This site poses the problem of gripping a surface crowded with carboxylates, which are costly to strip of water unless the binder offers polar partners in return. The target was the ligand binding domain-containing protein of the AsnC/Lrp transcription regulator family from Aquificota, and the site centred on an acidic helix with hydrophobic residues at one end and a charged loop at the other. All structures and effects described here came from computation, not experiment.

Target sequence: MEEQLNETPIPFAELLKDIDVKEKSRAYILIEAEPALIPTIMEELAQIENVRSADVVTGIYDIIVFVEGENQNEIGRVVIRDINPIKGVKRATTCMVVEI

Starting antibody Fv: VH: EVQLLESGGGLVQPGGSLRLSCAASGFTFSSYNMSWVRQAPGKGLEWVSSISARTGNIYYADSVKGRFTISRDNSKNTLYLQMNSLRAEDTAVYYCARDALPGEKDPSSLPVWGQGTTVTVSS VL: QAVLTQPASLSASPGASASLTCTLRSGISVSWRAIYWYQQKPGSPPQYLLRYLIDSYKQQGSGVPSRFSGSKDASANAGILLISGLQSEDEADYYCMIFHPGSKVFGGGTKLTVL

Modelled complex:
Amino acid sequence: MEEQLNETPIPFAELLKDIDVKEKSRAYILIEAEPALIPTIMEELAQIENVRSADVVTGIYDIIVFVEGENQNEIGRVVIRDINPIKGVKRATTCMVVEI
Amino acid sequence: EVQLLESGGGLVQPGGSLRLSCAASGFTFSSYNMSWVRQAPGKGLEWVSSISARTGNIYYADSVKGRFTISRDNSKNTLYLQMNSLRAEDTAVYYCARDALPGEKDPSSLPVWGQGTTVTVSS
Amino acid sequence: QAVLTQPASLSASPGASASLTCTLRSGISVSWRAIYWYQQKPGSPPQYLLRYLIDSYKQQGSGVPSRFSGSKDASANAGILLISGLQSEDEADYYCMIFHPGSKVFGGGTKLTVL
């Protein structure tokens, strides 16, 4: 249980602090866009700090955005506050990266 | 006529503070994103900070994070840059620039610049 | 490695053309990334010239002559500013800029000399 005399373990809170700083949540945001406004959307996405990359793609979606955040809630806030309001964004679907 | 006029530059010692102001006229100041860009003597352009009109998002260059604070007062049509813990490498001409109009179909970035104000950080 | 690389200097004759390059760092594609161009003369603030993303999404700055144009060289991963019909007043420093996450990044600038 407690090994104070032989080993002084790192407090659990300090260990969690280091792990939390190193671990980032990642997601792909699948955007359905108004075609005429895709250039405008790409310009606005390029400015968002959490957006690591954005690509115009073929298929049923128009833009795939790779985002990082401290946690799932931060990514959700980025989508709601910074991505969804961009003129021409019809729908943004968040696909969280599963870490195994 | 769109005009941006910076002020508040000067000579300051390392570790000191200065507050730059940028008086804007000729456009609806509250609608536009605004930026600060600097240029050290004999060097190129370096973006410093931006503030979004729509979202209120604030961005800083890594070189100034934690030391500089951008703000705006829409009632006074004025952009500010509070600079703390100044270093010799902060010596530059500081430009105020009008940035994009959020929601515009054909937005520009930094299409209008002020004349700049000079900051010298020296012992 | 710098995000944007521009040659430090370039010379060309009056009436000729100059092709100024702005090369993006490996890992940052010029595809679907707007390249902004600025001109700066000694003692003056920069002036916006143009933005180029694709031929159908480009913008000329106010009062900027049509002899200034933008393009891209995808194989070189670069934006290009073309100045045709060079005049002596085109002698200046030229900067490219792109958006980068949470930031804007300028190239180091190219000094264009018109001889």
């Amino acid at each position: 249980m407690e090994e104070q005399l032989n080993e002084t373990p790192i407090p659990f809170a300090e260990l969690l602090k280091d792990i939390d700083v190193k671990e980032k949540s990642r997601a792909y945001i699948l955007i359905e866009a108004e075609p005429a406004l895709i250039p405008t959307i790409m310009e606005e996405l390029a400015q968002i700090e959490n957006v690591r990359s954005a690509d115009v793609v073929t298929g049923i979606y128009d833009i795939i955005v790779f985002v990082e955040g401290e946690n799932q809630n931060e990514i959700g806030r980025v989508v709601i506050r910074d991505i969804n309001p961009i003129k021409g964004v019809k729908r943004a679907t968040t696909c969280m990266v599963v870490e195994i | 006529e769109v005009q941006l006029l910076e002020s508040g530059g000067g000579l300051v010692q390392p570790g000191g503070s200065l507050r730059l102001s940028c008086a804007a006229s000729g456009f609806t100041f509250s609608s536009y994103n605004m930026s600060w860009v600097r240029q050290a003597p004999g060097k190129g352009l370096e973006w410093v900070s931006s503030i979004s009109a729509r979202t209120g998002n604030i961005y800083y260059a890594d070189s100034v994070k934690g030391r500089f604070t951008i703000s705006r007062d829409n009632s006074k049509n004025t952009l500010y840059l509070q600079m703390n813990s100044l270093r010799a490498e902060d010596t530059a001409v500081y430009y105020c620039a009008r940035d994009a109009l959020p929601g515009e179909k054909d937005p520009s970035s930094l299409p209008v610049w002020g004349q700049g104000t000079t900051v010298t950080v020296s012992s | 490695q710098a995000v944007l690389t521009q040659p430090a200097s370039l010379s060309a004759s009056p009436g000729a053309s100059a092709s100024l390059t702005c090369t993006l760092r490996s890992g940052i594609s010029v595809s679907w990334r707007a390249i902004y161009w600025y001109q700066q003369k000694p003692g003056s603030p920069p002036q916006y010239l143009l933005r180029y993303l694709i031929d159908s999404y480009k913008q000329q700055g106010s009062g900027v002559p049509s002899r200034f144009s933008g393009s891209k060289d995808a194989s070189a991963n670069a934006g290009i500013l073309l100045i045709s019909g060079l005049q002596s007043e085109d002698e200046a420093d030229y900067y490219c800029m792109i958006f980068h996450p949470g930031s804007k990044v300028f190239g180091g600038g190219t000094k264009l000399t018109v001889l």

HC and LC denote the binder's heavy and light chains, each numbered sequentially rather than by an antibody convention. In the starting model, LC Trp32, Leu53 and Tyr57 gathered around target Pro39, while LC Tyr36 and Phe99 lay farther along the helix. HC Tyr59 and Lys65 met target Glu49, and HC Asn57 hydrogen-bonded to target Asp82. Each mutant was made from, and compared with, the best design so far, called the parent.

## Mutant 1: LC Pro101 and Gly102

In CDR-L3, LC proline 101 went to phenylalanine and glycine 102 to valine. The proline had rested against target Glu49, and the glycine had shared a main-chain hydrogen bond with target Gln47. This mutant was predicted to bind far less avidly than the parent. No reliable pose emerged. The loop may have been crowded or reshaped, but neither replacement could be blamed alone.

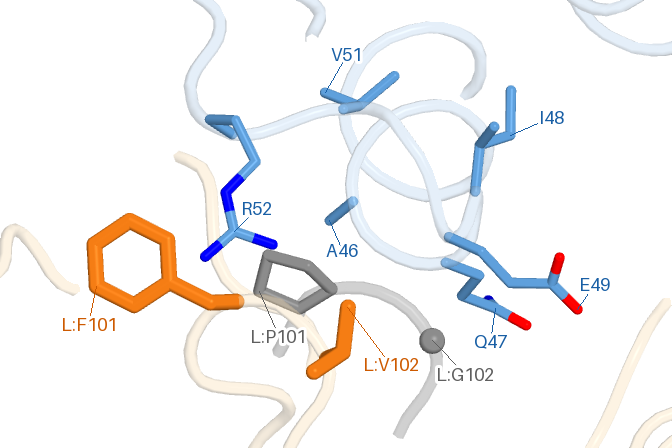
LC proline 101 to phenylalanine and glycine 102 to valine near target Gln47 and Glu49, with old side chains gray, new ones orange and target residues blue. The close-ups each come from a single predicted structure, whose polar contacts are dashed; the description keeps to bonds found in a majority of the models.

## Mutant 2: LC Tyr36

LC tyrosine 36 to isoleucine replaced a CDR-L1 residue that hydrogen-bonded to target Glu43. It amounted to a downgrade in predicted binding. Isoleucine found no lasting contact, and although LC Ala34 now touched Glu43, a methyl group was presumably poor compensation for a carboxylate's hydrogen-bond donor.

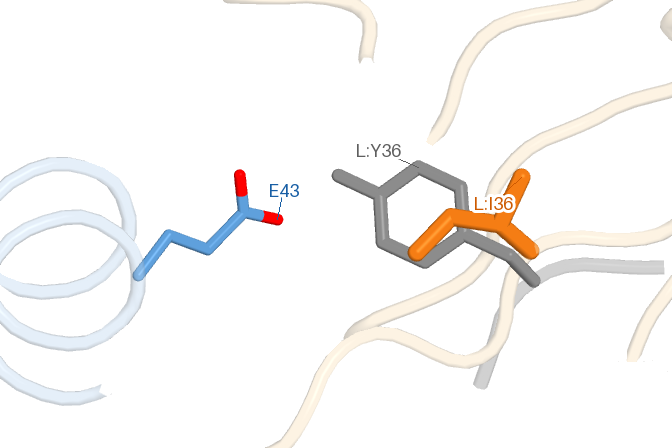
LC tyrosine 36 to isoleucine, beside target Glu43.

## Mutant 3: HC Arg54

HC arginine 54 to isoleucine, in CDR-H2, replaced the salt-bridge partner of target Glu44. This made modelled binding little different, and the parent was kept. Isoleucine did not engage the target steadily, so the bridge was probably worth little, as is common when water competes for an ion pair.

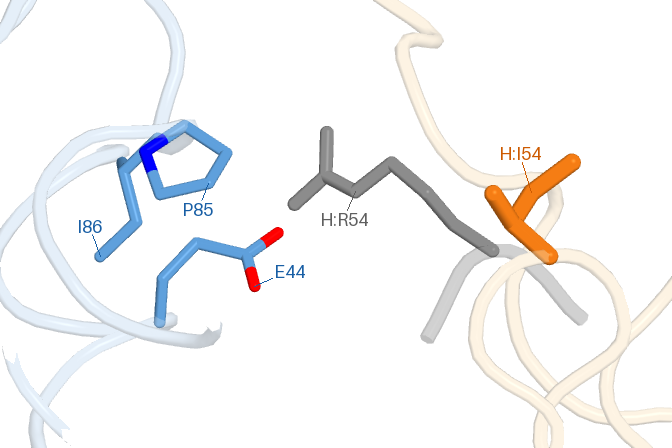
HC arginine 54 to isoleucine, with target Glu44, Pro85 and Ile86.

## Mutant 4: LC Gly102

LC glycine 102 to glutamine added a side chain where the backbone bonded to target Gln47. Predicted affinity was compromised. The bond survived, but the binder shifted: LC Trp32 exchanged target Met42 and Val56 for Ala46 and Val51, and HC Asn57 lost target Asp82. Making room for a side chain apparently disturbed distant contacts.

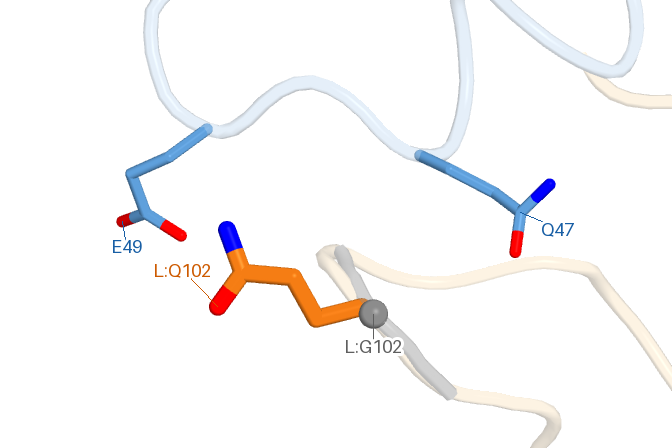
LC glycine 102 to glutamine near target Gln47 and Glu49, with the parent superposed on the new pose.

## Mutant 5: HC Leu110 and LC Trp32

HC leucine 110 to methionine was paired with LC tryptophan 32 to phenylalanine. The leucine, in CDR-H3, had no consistent target contact, whereas the CDR-L1 tryptophan covered target Ile38, Pro39, Met42 and Val56. Introducing the pair sharply decreased computed affinity, and the binder could not be placed with confidence. A smaller ring on the hydrophobic patch was a plausible cause, although the methionine may have contributed.

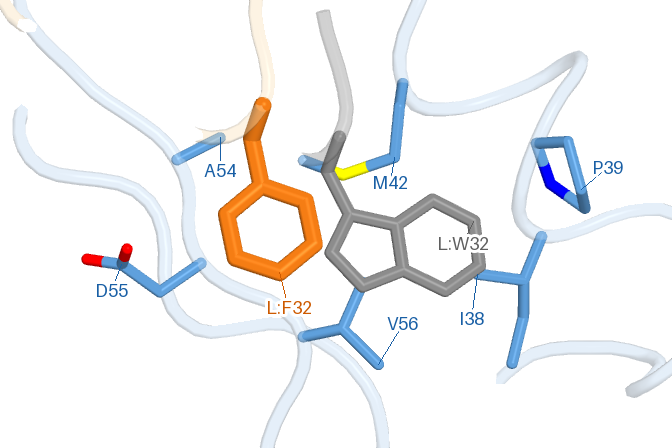
LC tryptophan 32 to phenylalanine, with target Ile38, Pro39, Met42 and Val56.

## Mutant 6: LC Tyr36

LC tyrosine 36 to alanine exchanged the phenol that bonded to target Glu43 for a hydrogen atom. Following this replacement, the target was expected to be bound far worse than by the parent. There was no trustworthy pose to inspect. Since isoleucine had cost less, bulk here probably mattered alongside the hydroxyl.

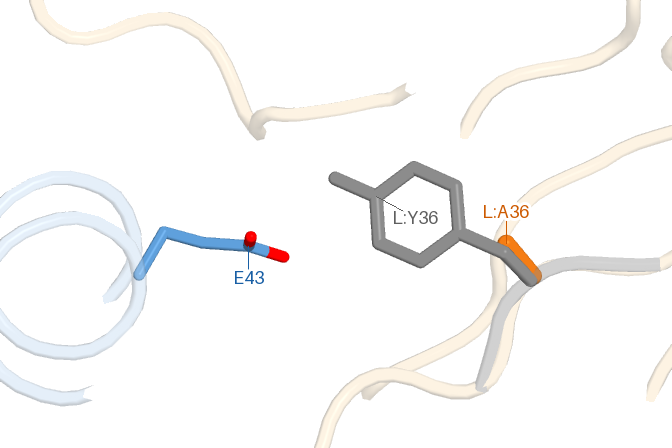
LC tyrosine 36 to alanine near target Glu43, with the mutant superposed on the parent's pose.

## Mutant 7: HC Ala100

HC alanine 100 to tyrosine changed a CDR-H3 residue with no stable hold on the target. The mutant was predicted to bind far more avidly and became the parent. The ring lay against target Glu44, and LC Tyr57 gained a hydrogen bond to target Thr40. Tyrosine likely filled unused space beside the helix, where its ring could cover side-chain methylenes and its hydroxyl could tolerate the polar surroundings.

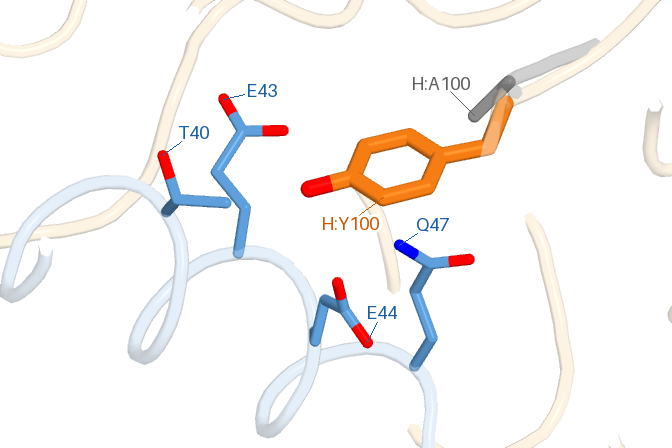
HC alanine 100 to tyrosine, with target Thr40, Glu43, Glu44 and Gln47.

## Mutant 8: LC Pro101 and Gly102

LC proline 101 to tyrosine and glycine 102 to leucine altered the residues touching target Glu49 and Gln47, respectively. The pair counted as a severe downgrade to modelled binding. As with phenylalanine and valine, no convincing pose was found, suggesting that this turn could not house two bulky residues.

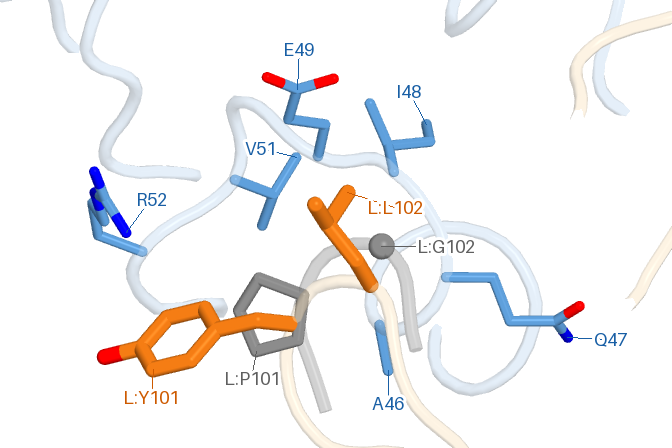
LC proline 101 to tyrosine and glycine 102 to leucine, near target Gln47, Glu49 and Arg52.

## Mutant 9: LC Gly102

LC glycine 102 to phenylalanine changed only the backbone partner of target Gln47. It made predicted binding much weaker. The hydrogen bond persisted and the ring reached target Glu49, but the binder moved. Despite some new contacts, HC Arg54, HC Asn57 and LC Trp32 lost target Glu44, Asp82 and Ile38, respectively. Together with the glutamine result, this suggested that the pose depended on glycine's small size or backbone freedom.

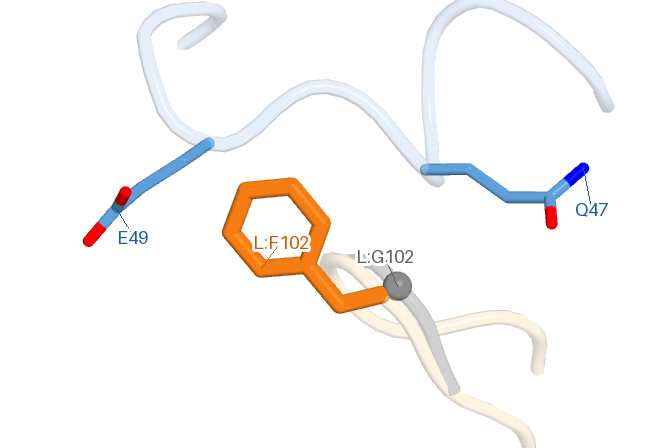
LC glycine 102 to phenylalanine near target Gln47 and Glu49, with the parent overlaid on the new pose.

## Mutant 10: LC Tyr36

LC tyrosine 36 to glutamate replaced a side chain that both leaned on and hydrogen-bonded to target Glu43. Computed affinity was badly compromised. The new carboxylate sat close to that of Glu43, the pose shifted, and heavy-chain contacts with target Thr40, Glu44 and Asp82 were lost. Repulsion probably compounded the loss of the phenol.

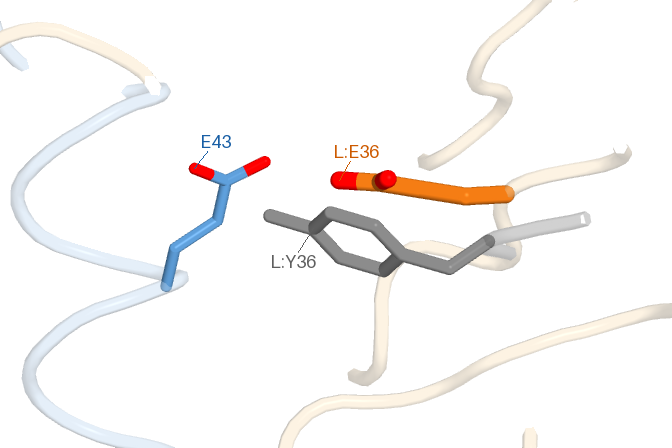
LC tyrosine 36 to glutamate, beside target Glu43.

## Mutant 11: LC Phe99

LC phenylalanine 99 to tyrosine added a hydroxyl to the CDR-L3 ring lying across target Glu43, Ala46 and Gln47. Introducing it decreased predicted affinity. The ring kept Ala46 and Gln47 but left Glu43. HC Tyr100 gained a hydrogen bond to target Glu44, while LC Tyr57 lost its bond to target Thr40. The hydroxyl may have been hard to accommodate in an already snug space.

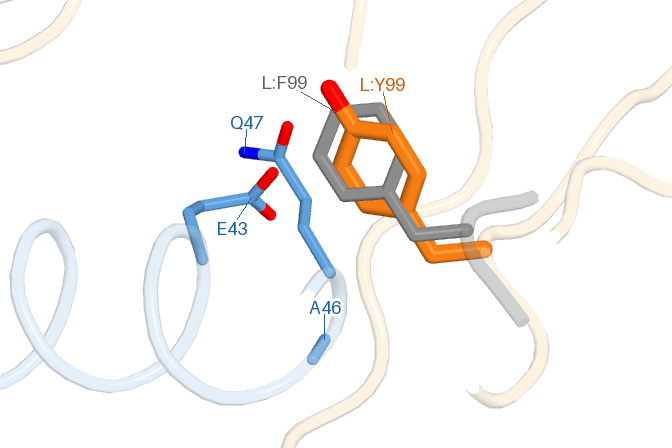
LC phenylalanine 99 to tyrosine, with target Glu43, Ala46 and Gln47.

## Mutant 12: LC Pro101 and Ser103

LC proline 101 to arginine came with LC serine 103 to alanine. The proline had touched target Glu49, and the serine had no regular partner on the target. With both replacements, the target was expected to be bound better, and this mutant became the parent.

LC Arg101 formed a salt bridge with target Glu68, hydrogen-bonded to the backbone of target Glu49, and lay against target Arg52 despite their like charges. LC Gly102 switched its backbone bond from target Gln47 to Ala46, and LC Tyr57 gained a hydrogen bond to target Glu43. Arginine's reach to another carboxylate seemed the likelier explanation, since LC Ala103 made no steady contact, but the two were never separated.

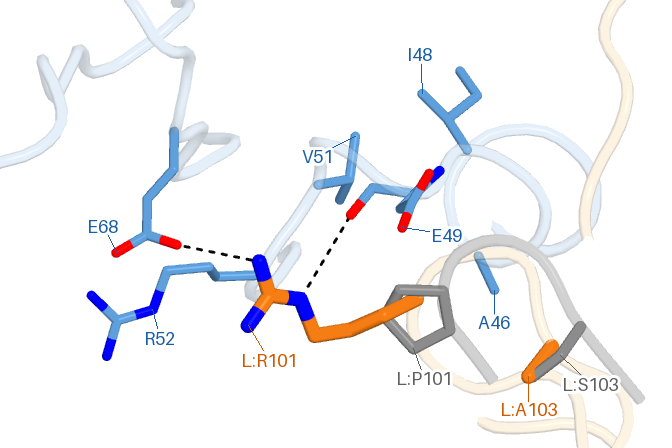
LC proline 101 to arginine and serine 103 to alanine, with target Ala46, Glu49, Arg52 and Glu68.

## Mutant 13: LC Lys104

LC lysine 104 to histidine changed a CDR-L3 residue that only grazed target Gln47. The mutant was predicted to bind more avidly than the parent and was carried forward. Histidine made no persistent target contact, though LC Tyr57 now settled against target Thr40. The contacts did not clearly explain the gain.

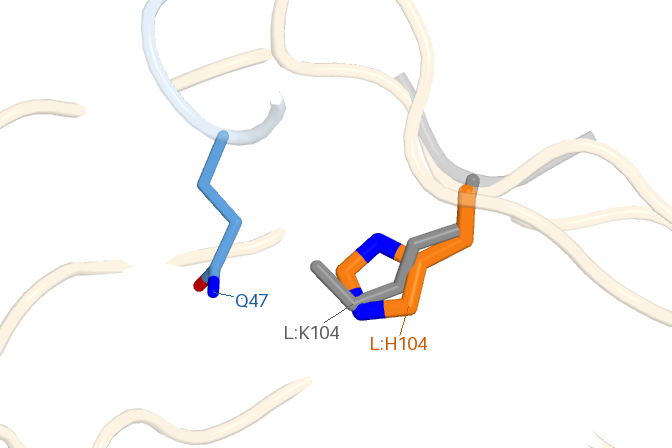
LC lysine 104 to histidine, near target Gln47.

## Mutant 14: HC Tyr100

HC tyrosine 100 to glycine replaced a ring that by now spanned target Glu43, Glu44 and Gln47. This was a large downgrade to computed binding. Glycine did not hold the target, and both HC Pro107 and LC Tyr57 lost their packing against target Thr40. Mirroring the gain over alanine, this suggested that the ring both filled space and steadied its neighbours.

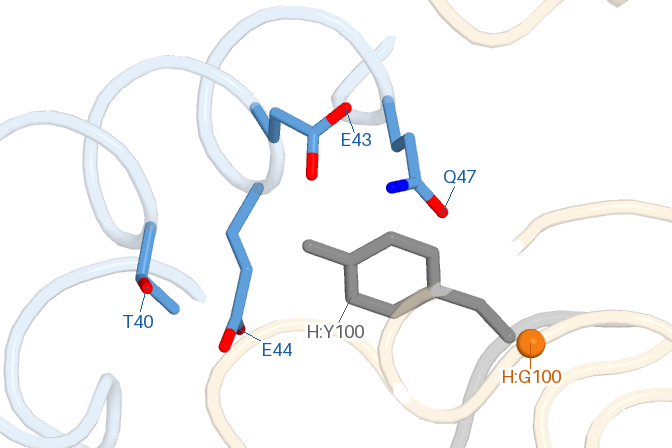
HC tyrosine 100 to glycine, with target Thr40, Glu43, Glu44 and Gln47.

## Mutant 15: HC Gly103

HC glycine 103 to methionine altered a CDR-H3 residue whose backbone hydrogen-bonded to target Glu44. It made modelled binding weaker. Methionine reached target Pro85 and Lys87, but the hydrogen bond disappeared, as did the packing of HC Pro107 and LC Tyr57 against target Thr40. The new contacts apparently did not repay a looser fit on the helix.

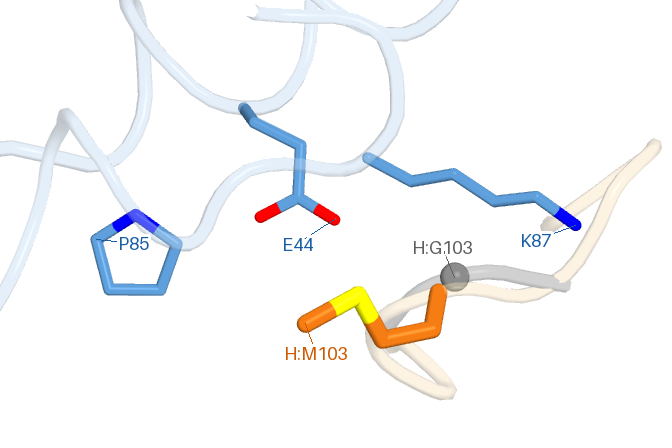
HC glycine 103 to methionine, with target Glu44, Pro85 and Lys87.

## Mutant 16: HC Arg54

HC arginine 54 to tyrosine replaced a side chain that now merely brushed target Glu44, Asp82, Pro85 and Ile86. Predicted affinity was essentially unaltered, and the parent was retained. Like isoleucine, tyrosine found no steady partner, consistent with a position that contributed little.

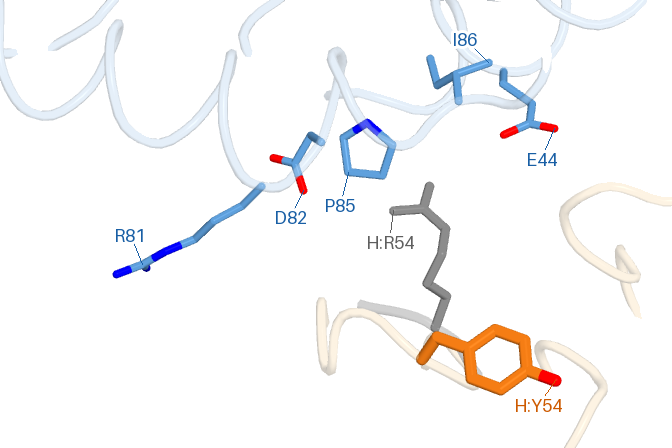
HC arginine 54 to tyrosine, with target Glu44, Asp82, Pro85 and Ile86.

## The best design and what this target wants

Mutant 13 was the best design, with predicted binding far better than at the start. It carried HC alanine 100 to tyrosine, together with LC proline 101 to arginine, serine 103 to alanine and lysine 104 to histidine.

Final sequence: VH: EVQLLESGGGLVQPGGSLRLSCAASGFTFSSYNMSWVRQAPGKGLEWVSSISARTGNIYYADSVKGRFTISRDNSKNTLYLQMNSLRAEDTAVYYCARDYLPGEKDPSSLPVWGQGTTVTVSS VL: QAVLTQPASLSASPGASASLTCTLRSGISVSWRAIYWYQQKPGSPPQYLLRYLIDSYKQQGSGVPSRFSGSKDASANAGILLISGLQSEDEADYYCMIFHRGAHVFGGGTKLTVL

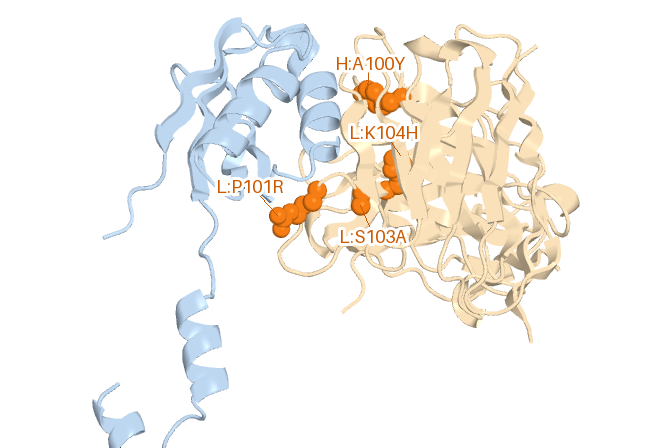
The final complex, with the target pale blue, the binder pale orange and side chains that differ from the start as orange spheres.

The predictions favored aromatic side chains laid along the acidic helix: tyrosine at HC 100 across target Glu43, Glu44 and Gln47, tyrosine at LC 36 donating a hydrogen bond to Glu43, and phenylalanine rather than tyrosine at LC 99 over Ala46 and Gln47. LC Trp32 covered the hydrophobic patch and LC Arg101 reached target Glu68, although the evidence for each came from paired replacements. Histidine was preferred to lysine at LC 104 for unclear reasons. HC Asn57, Tyr59, Lys65 and Pro107 and LC Ala34, Leu53 and Tyr57 completed the modelled interface but were never varied, while HC 54 tolerated both alternatives tried.

The predictions also favored keeping glycine at LC 102 and HC 103, where the binder's backbone bonded to the target. They disfavored a smaller or acidic residue at LC 36, loss of the ring at HC 100, and bulky side chains at either glycine, even when those side chains made new contacts of their own.